# Shaping a nanobody against TsaE

The target is TsaE, a tRNA threonylcarbamoyladenosine biosynthesis protein from an unclassified Lysobacter: MDKFLPNPEATDAFAESLARTQQSPALIWLKGDLGAGKSAFSRAYLRTLGVTGAIKSPTYTLVELYALPDGRQAAHLDLYRLAGPDDVEFLGLPDRASLHIALIEWPEQGAIALGAPDLQIELSMQGEGRDARLTAMNPAAQAWLLRAESALAAL

The starting nanobody is: QVQLQESGGGLVQAGGSLRLSCTASGRTSGILRMGWFRQAPGKDREFVAAIDWDGGRTDNAGSVKGRFTISRDNAKNTVYLQMNSLKPEDTAVYYCAALENVPGPPRGIRRYWGQGTQVTVSS

Computed backbone of the complex, before any changes:
């Protein structure tokens, strides 16, 4: 699925539609260069799930964990500074039973060590907006993308 | 520099228990996470368990989940691996590891290793 996101509000709306239509625990790989909108996408996603207070960049901490209103967790990871999959494995994820979502920036650094993704989202600059390429890695993720697109169109 | 010193290895019968310790010294303020890897003869080194330096989050490899527990003593700059219900397949050299956030230049993540401690589980 390819989408054009003409402005930051469009990026926020798309992140919101995915967060609201998520039905099962998931891992999202966020690809794109610096400034492509990965952090803005992640912030909007977390806010939609009910995260309040400061949303800190995981650039230096590598992992930021957020408690959700339902008692589950969301994780936001930035793997840019890791050398490869062995370091990513050492970093790890919280217990999958408590984890609702993991948003993983720079998955190229070895995110496969944390498990297979459900969605891959590649953001690239296109003029003043962004191109988003979304790849579902399984049938449930494909159905999720369709729900999210339908929810966005209903606004 | 971070220096890591393991202790607590040895010989134990199957079904038995051991407790490994790893003490961090030197420049420890940048440590993000500590943990354990192991390497059996003729095999690649594999992840065992890790704990965030602030003592919050722990992780275990699936092969040791429910049998091994990692913990931290803040006062001693030490992490522990409690190994219960040991099996012959757990026989390996166990390495302590740490991830350090290096402020730069260049900025990065550095991994440190201990010397290793032998664990041998007899049948």
């Amino acid at each position: 699925m390819d989408k054009f996101l003409p402005n930051p509000e469009a990026t926020d709306a798309f992140a919101e539609s995915l967060a609201r239509t998520q039905q099962s625990p998931a891992l999202i790989w966020l690809k794109g260069d610096l400034g492509a909108g990965k952090s803005a996408f992640s912030r909007a996603y977390l806010r939609t799930l009910g995260v309040t207070g400061a949303i800190k960049s995981p650039t230096y901490t590598l992992v930021e964990l957020y408690a959700l209103p339902d008692g589950r967790q969301a994780a936001h990871l930035d793997l840019y500074r890791l050398a490869g999959p062995d370091d990513v494995e050492f970093l790890g994820l919280p217990d999958r039973a408590s984890l609702h979502i993991a948003l993983i920036e720079w998955p190229e650094q070895g995110a496969i060590a944390l498990g297979a993704p459900d969605l891959q989202i590649e953001l690239s600059m296109q003029g003043e907006g962004r191109d988003a390429r979304l790849t579902a890695m399984n049938p449930a993720a494909q159905a999720w993308l369709l729900r999210a697109e339908s929810a966005l169109a209903a606004l | 520099q971070v220096q890591l010193q393991e202790s607590g290895g040895g010989l134990v019968q199957a079904g038995g228990s051991l407790r490994l310790s790893c003490t961090a010294s030197g420049r420890t303020s940048g440590i993000l996470r500590m943990g354990w890897f192991r390497q059996a003869p003729g095999k690649d080194r594999e992840f065992v368990a890790a704990i965030d330096w602030d003592g919050g989050r722990t992780d275990n490899a699936g092969s040791v989940k429910g049998r091994f527990t990692i913990s931290r003593d803040n006062a001693k700059n030490t992490v522990y691996l409690q190994m219960n219900s040991l099996k012959p397949e757990d026989t390996a050299v166990y390495y302590c590891a740490a991830l350090e956030n290096v402020p730069g230049p260049p900025r990065g993540i550095r991994r440190y290793w201990g010397q290793g401690t032998q664990v041998t589980v007899s049948s």

The site consists largely of target loops and a helical stretch. It includes Tyr60 and Leu62, the run from Tyr80 to Ala83, the acidic Asp86, Asp87 and Glu89, and the hydrophobic Phe90 and Leu91. The nanobody meets it with its three binding loops, CDR1 to CDR3, and part of its framework. Numbering is sequential along each chain and follows no antibody scheme.

All structures and binding effects here are computed, and none is an experimental finding. Each variant makes replacements in the incumbent, the best nanobody so far.

## Around target Phe90

What happens with methionine 34 to leucine and leucine 99 to glutamate? Binder Met34 only grazes target Phe90, while Leu99 rests against it.

Result: Predicted binding is weaker, and the starting design stays. Leu34 remains marginal. Glu99 contacts target Phe90 and Leu91 and hydrogen-bonds to the backbone of Leu91 and Gly92, but the pose shifts and binder Arg33 loses its hold on Leu91. Placing a charge beside these hydrophobic residues may cost more than the new bonds repay.

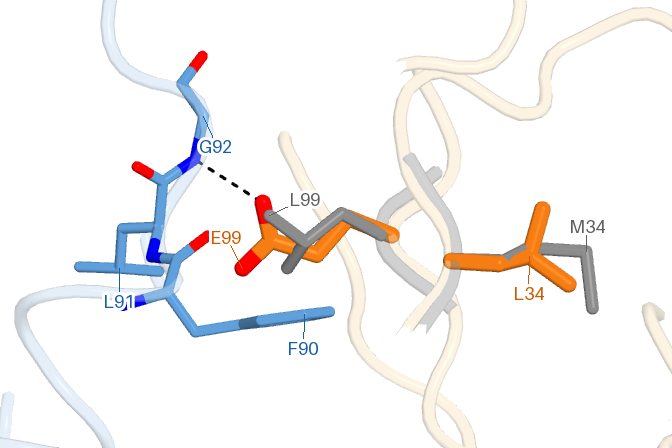
Leucine 99 to glutamate and methionine 34 to leucine near target Phe90, Leu91 and Gly92, with the old binder laid onto the new pose, old side chains gray, new ones orange and target residues blue. Dashes in these pictures mark polar contacts in a single prediction; the description keeps to bonds found in a majority of the models.

What about alanine 50 to serine with alanine 97 to valine? Both alanines touch target Phe90.

Result: Computed binding is essentially unchanged, so neither replacement is kept. Both new residues still touch Phe90, Ser50 hydrogen-bonds to its backbone, and binder Arg33 also leans on it. These added contacts bring no evident benefit.

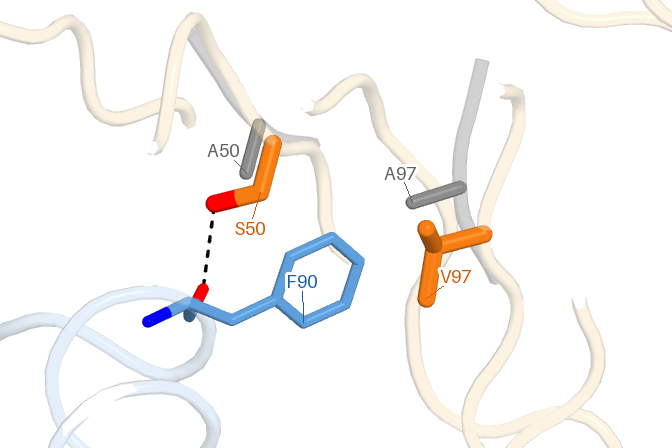
Alanine 50 to serine and alanine 97 to valine beside target Phe90.

## CDR3 and the target loops at Tyr60 and Arg81

How does glycine 56 to aspartate fare with asparagine 101 to glycine? Binder Gly56 has no lasting target contact, whereas Asn101 hydrogen-bonds to target Arg81 and the Tyr60 backbone.

Result: This is a predicted loss, and the incumbent stands. The variant cannot be placed reliably on the target, so its contacts are unknown. Glycine lacks asparagine's polar side chain and may also loosen CDR3.

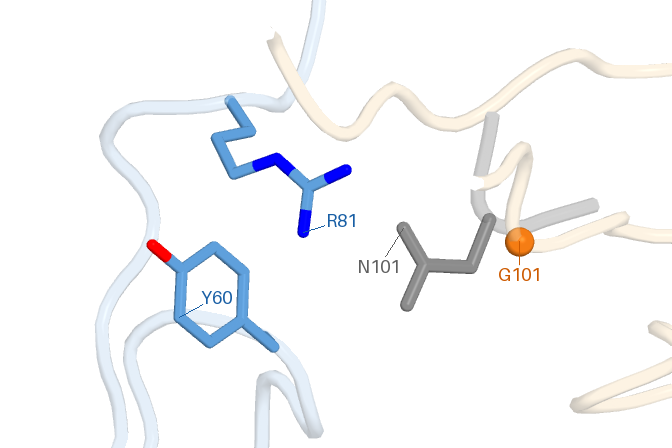
Asparagine 101 to glycine near target Tyr60 and Arg81, with the variant laid onto the earlier pose.

What follows from glycine 35 to valine and arginine 107 to proline? Binder Gly35 scarcely reaches target Phe90, and Arg107 lies against target Tyr60 and hydrogen-bonds to it.

Result: Computed binding goes up, and this variant becomes the incumbent. Val35 packs against target Phe90, while Pro107 trades Tyr60 for Tyr80. Binder Arg45 gains a salt bridge to target Glu89, though Ala50 leaves Phe90. Valine may fill space beside the aromatic ring and proline may stiffen the loop, but their effects cannot be separated.

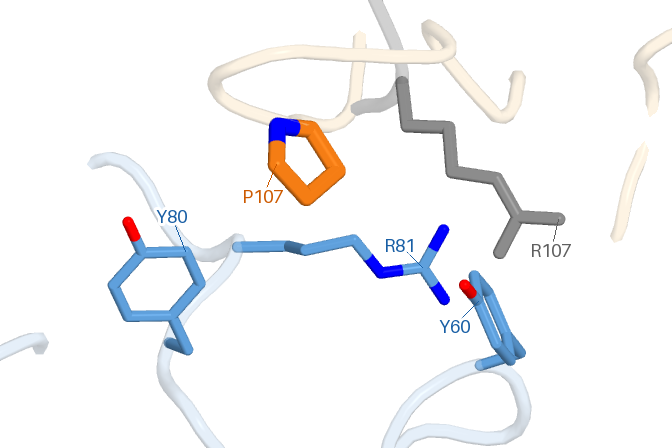
Arginine 107 to proline with target Tyr60, Tyr80 and Arg81.

How does the site respond to valine 35 to phenylalanine and isoleucine 109 to glutamine? Binder Val35 touches target Phe90, and Ile109 now sits against target Leu82 and Asp87.

Result: Predicted binding is much weaker, and both replacements are dropped. No dependable pose emerges. A phenyl ring may be too large for the space valine occupies, although glutamine could also be responsible.

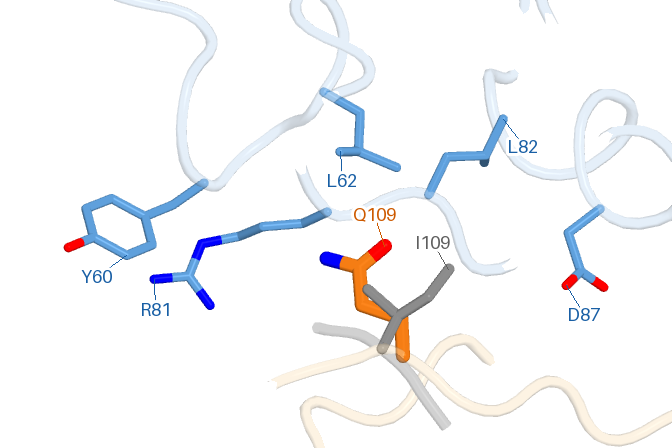
Isoleucine 109 to glutamine near target Arg81, Leu82 and Asp87.

What if the replacements are glycine 108 to lysine and isoleucine 109 to threonine? Binder Gly108 just brushes target Arg81, while Ile109 contacts Leu82 and Asp87.

Result: The pair is expected to help, and both are carried forward. Lys108 hydrogen-bonds to the backbone of target Tyr80 and touches Ala83. Thr109 keeps the Leu82 contact, makes a backbone-to-backbone hydrogen bond with Arg81, and hydrogen-bonds to Asp87 and the Ala83 backbone. Threonine, branched like isoleucine but bearing a hydroxyl, plausibly suits this partly polar spot.

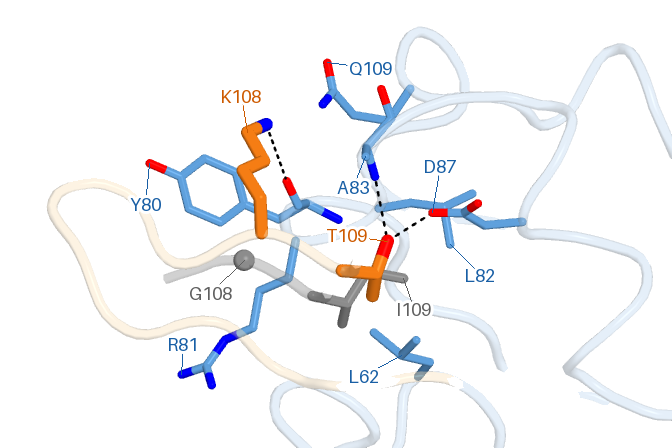
Isoleucine 109 to threonine and glycine 108 to lysine beside target Tyr80 to Ala83 and Asp87.

## The target backbone at Phe90 and Leu91

Where do arginine 57 to lysine and threonine 109 to isoleucine lead? Arg57, in CDR2, lies on target Val63 and Leu65 and hydrogen-bonds to the Leu91 backbone. Binder Thr109 engages target Arg81, Leu82, Ala83 and Asp87.

Result: Computed binding goes down, leaving the incumbent in place. Lys57 makes no stable contact. Ile109 touches target Leu62 and Arg81 and keeps the Arg81 backbone bond, but the bonds to Ala83 and Asp87 disappear. Either loss could matter, and retaining the charge at 57 does not retain its contacts here.

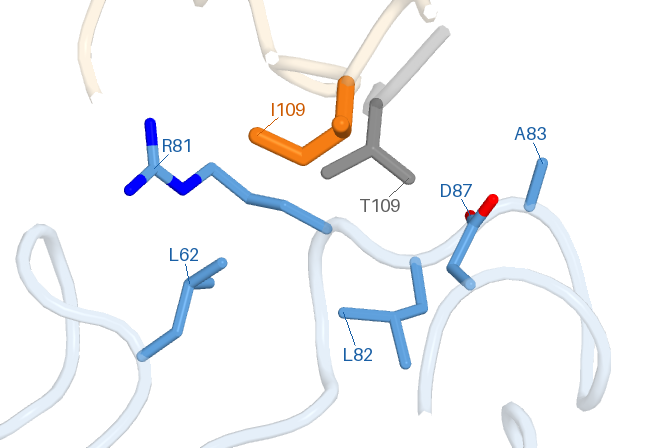
Threonine 109 to isoleucine among target Leu62, Arg81, Leu82, Ala83 and Asp87.

What comes of arginine 33 to lysine with leucine 99 to glutamate? Arg33, in CDR1, hydrogen-bonds to the backbone of target Phe90, and binder Leu99 rests on Asp87 and Phe90.

Result: The predicted loss is large, and the variant is set aside without a trustworthy pose. Glutamate may be repelled by target Asp87, and the shorter lysine may miss arginine's backbone bond.

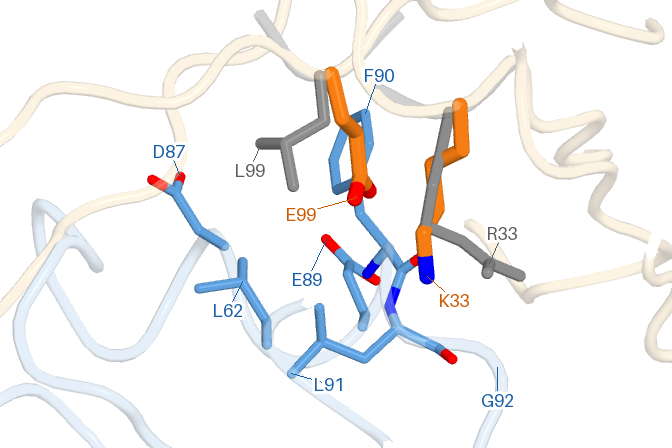
Leucine 99 to glutamate and arginine 33 to lysine near target Asp87, Phe90 and Leu91, with the variant laid onto the earlier pose.

How about arginine 33 to leucine and arginine 57 to valine? These arginines bond to the target backbone at Phe90 and Leu91 respectively, and Arg57 also covers target Val63 and Leu65.

Result: This pair is expected to hurt greatly and is not kept. Leu33 touches target Phe90 without the hydrogen bond, and Val57 finds no steady partner. Contacts gained elsewhere apparently cannot substitute for long side chains that donate hydrogen bonds.

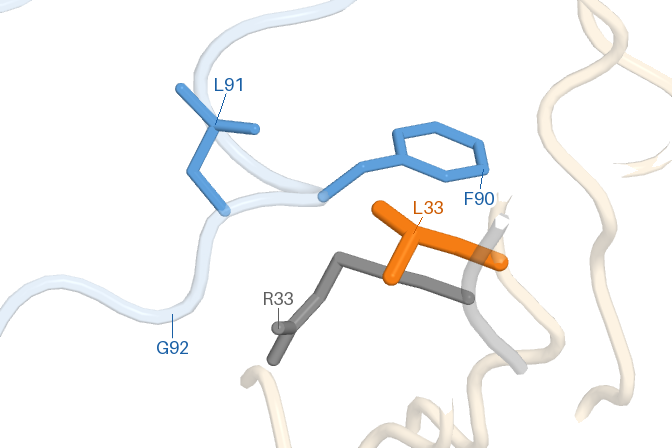
Arginine 33 to leucine beside target Phe90, Leu91 and Gly92.

## Where CDR1 and CDR3 meet the target

What do leucine 32 to isoleucine and asparagine 101 to tyrosine do? In the incumbent, Leu32 only skims target Tyr60 and Leu62, and Asn101 now hardly reaches target Arg81.

Result: Predicted binding is stronger, giving a new incumbent. Ile32 has only a faint contact with target Leu62. Tyr101 packs against target Tyr60 and Arg81 and hydrogen-bonds to the Tyr60 backbone, while binder Lys108 settles against Arg81. A ring spanning the two target loops seems the likelier cause, though neither replacement is tested alone.

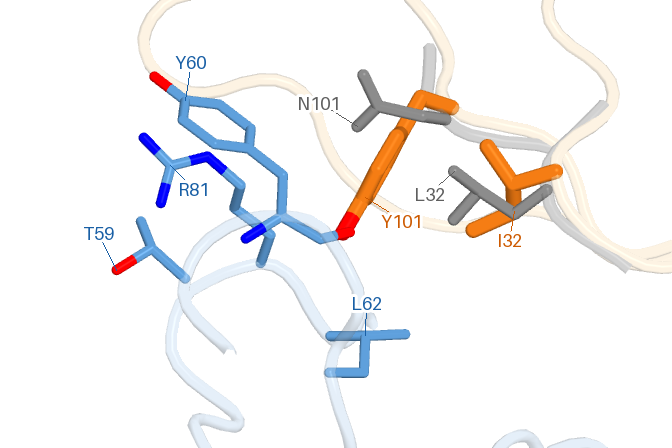
Asparagine 101 to tyrosine and leucine 32 to isoleucine near target Thr59, Tyr60, Leu62 and Arg81.

What is the effect of arginine 33 to lysine with alanine 98 to tryptophan? Binder Arg33 bonds to the backbone of target Phe90 and touches Leu91, while Ala98 grazes Phe90.

Result: A predicted loss leaves the incumbent unchanged. Lys33 keeps the Leu91 contact but lacks the backbone bond, and Trp98 still only grazes Phe90. Binder Arg57 also loses target Val63 and its bond to Leu91. The missing hydrogen bonds are a plausible explanation.

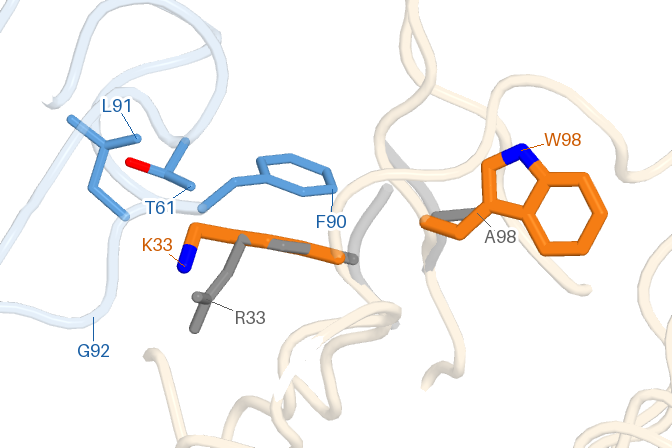
Arginine 33 to lysine and alanine 98 to tryptophan near target Thr61, Phe90, Leu91 and Gly92.

## The centre and rim of the site

How do arginine 57 to histidine and threonine 109 to glutamine fare? Binder Arg57 reaches target Val63, Leu65 and Leu91, and Thr109 touches Leu82 and bonds to Arg81, Ala83 and Asp87.

Result: Computed binding goes down sharply, with no reliable pose, and the incumbent remains. Histidine may be too short for arginine's contacts, and glutamine too long for threonine's.

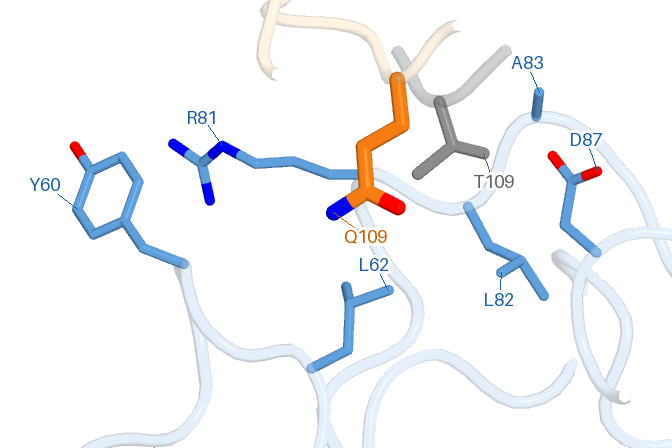
Threonine 109 to glutamine near target Arg81, Leu82, Ala83 and Asp87.

What happens with valine 35 to leucine and tyrosine 101 to lysine? Binder Val35 sits on target Phe90, and Tyr101 spans target Tyr60 and Arg81.

Result: Predicted binding is far weaker, so neither is adopted. Leu35 still contacts Phe90, but Lys101 merely brushes Tyr60. Losing the ring and bringing a positive charge near target Arg81 could both contribute, as could the bulkier leucine.

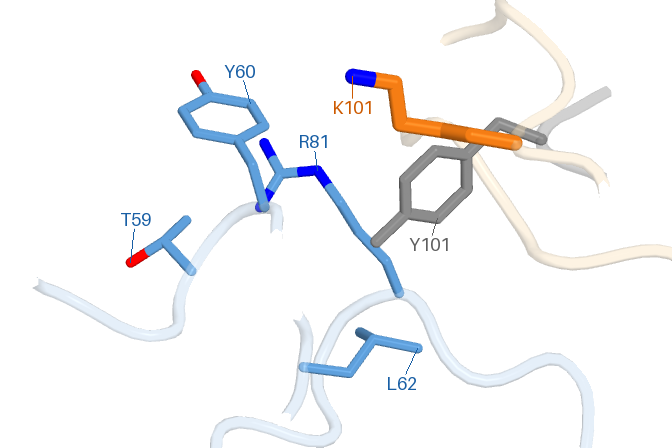
Tyrosine 101 to lysine with target Thr59, Tyr60, Leu62 and Arg81.

What about aspartate 59 to tryptophan and arginine 110 to tyrosine? Asp59, in CDR2, lies against target Gly92, and Arg110, in CDR3, lightly touches target Asp87.

Result: The variant shows a large predicted loss and is discarded. Its placement is uncertain, so contacts cannot explain the outcome. Tryptophan might crowd the target loop, or removing arginine might reduce attraction to the acidic patch.

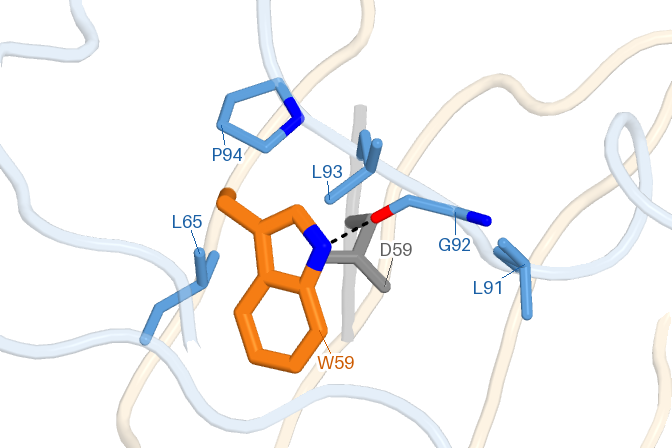
Aspartate 59 to tryptophan beside target Leu65 and Leu91 to Pro94.

What follows from arginine 33 to glutamine and threonine 109 to leucine? Binder Arg33 engages target Phe90 and Leu91, while Thr109 links the target's Arg81 loop to Asp87.

Result: These replacements are expected to hurt severely, and the incumbent holds. No credible bound arrangement is found. Leucine cannot make side-chain hydrogen bonds and glutamine lacks arginine's reach and charge, so both positions may suffer.

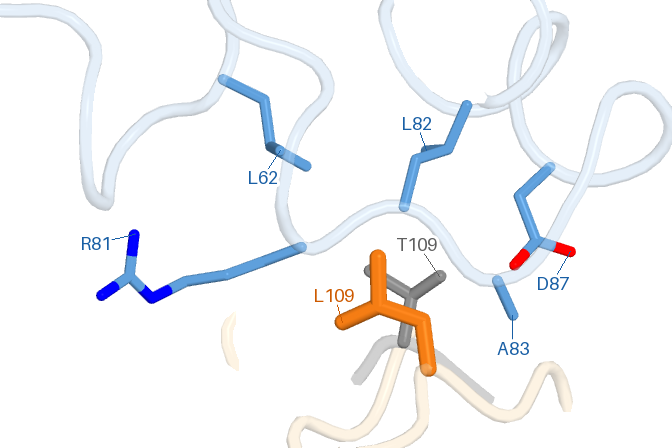
Threonine 109 to leucine near target Arg81, Leu82, Ala83 and Asp87, with the variant laid onto the earlier pose.

How does the site take valine 35 to leucine with leucine 99 to isoleucine? Both old residues contact target Phe90, and Leu99 also meets Asp87.

Result: Computed binding goes down steeply, and the variant is not kept. Both new residues retain those partners, but binder Phe47, Arg57 and Arg111 lose packing against target Gly92, Val63 and Asp87 respectively. Altered shapes around Phe90 may disturb the wider fit, though the contacts only partly explain so large a drop.

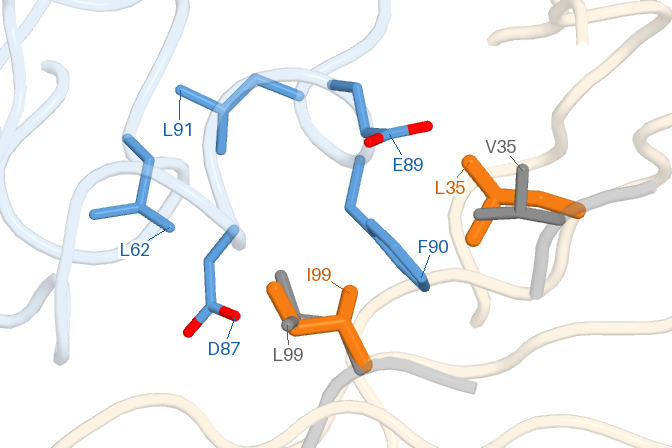
Leucine 99 to isoleucine and valine 35 to leucine around target Asp87, Phe90 and Leu91.

## What this target wants from a binder

The best design overall is the incumbent that introduces Ile32 and Tyr101: QVQLQESGGGLVQAGGSLRLSCTASGRTSGIIRMVWFRQAPGKDREFVAAIDWDGGRTDNAGSVKGRFTISRDNAKNTVYLQMNSLKPEDTAVYYCAALEYVPGPPPKTRRYWGQGTQVTVSS

It carries leucine 32 to isoleucine, glycine 35 to valine, asparagine 101 to tyrosine, arginine 107 to proline, glycine 108 to lysine and isoleucine 109 to threonine. Its predicted binding is far stronger than the starting design's, and its interface is modelled with confidence.

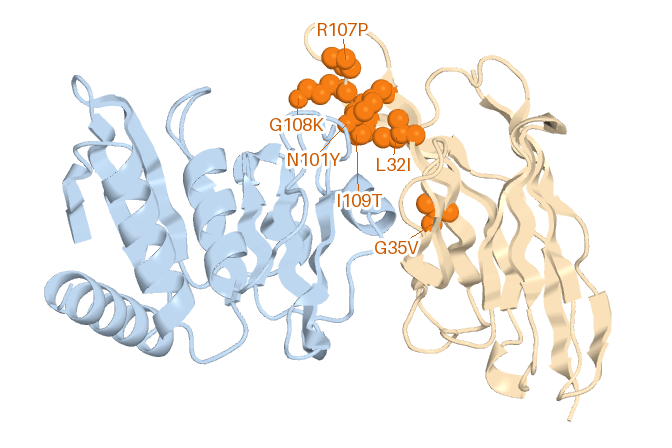
The whole final complex, with the target pale blue, the binder pale orange and side chains that differ from the start as orange spheres.

The predictions favor a close hydrophobic fit around target Phe90, supplied by binder Val35, Phe37, Ala97, Leu99 and Trp113. Beside it, they favor arginines at binder positions 33 and 57, which reach the target backbone at Phe90 and Leu91. Positive charges meet the acidic patch, with binder Arg45 paired to target Glu89 and Arg111 to Asp86 and Asp87, although no variant changes either arginine.

In CDR3, the predictions favor an aromatic tyrosine at 101 against target Tyr60 and Arg81, and a small, hydroxyl-bearing threonine at 109 between the Arg81 loop and Asp87. Binder Lys108 adds a bond to the backbone of that loop, and Pro107 may steady CDR3.

They disfavor residues larger than valine at binder position 35, glutamate or isoleucine at 99, glycine or lysine at 101, bulkier residues at 109, aromatics at 59 and 110 together, and every tested substitute for Arg33 or Arg57. Because the replacements come in pairs, each preference is an inference, best supported where several variants agree.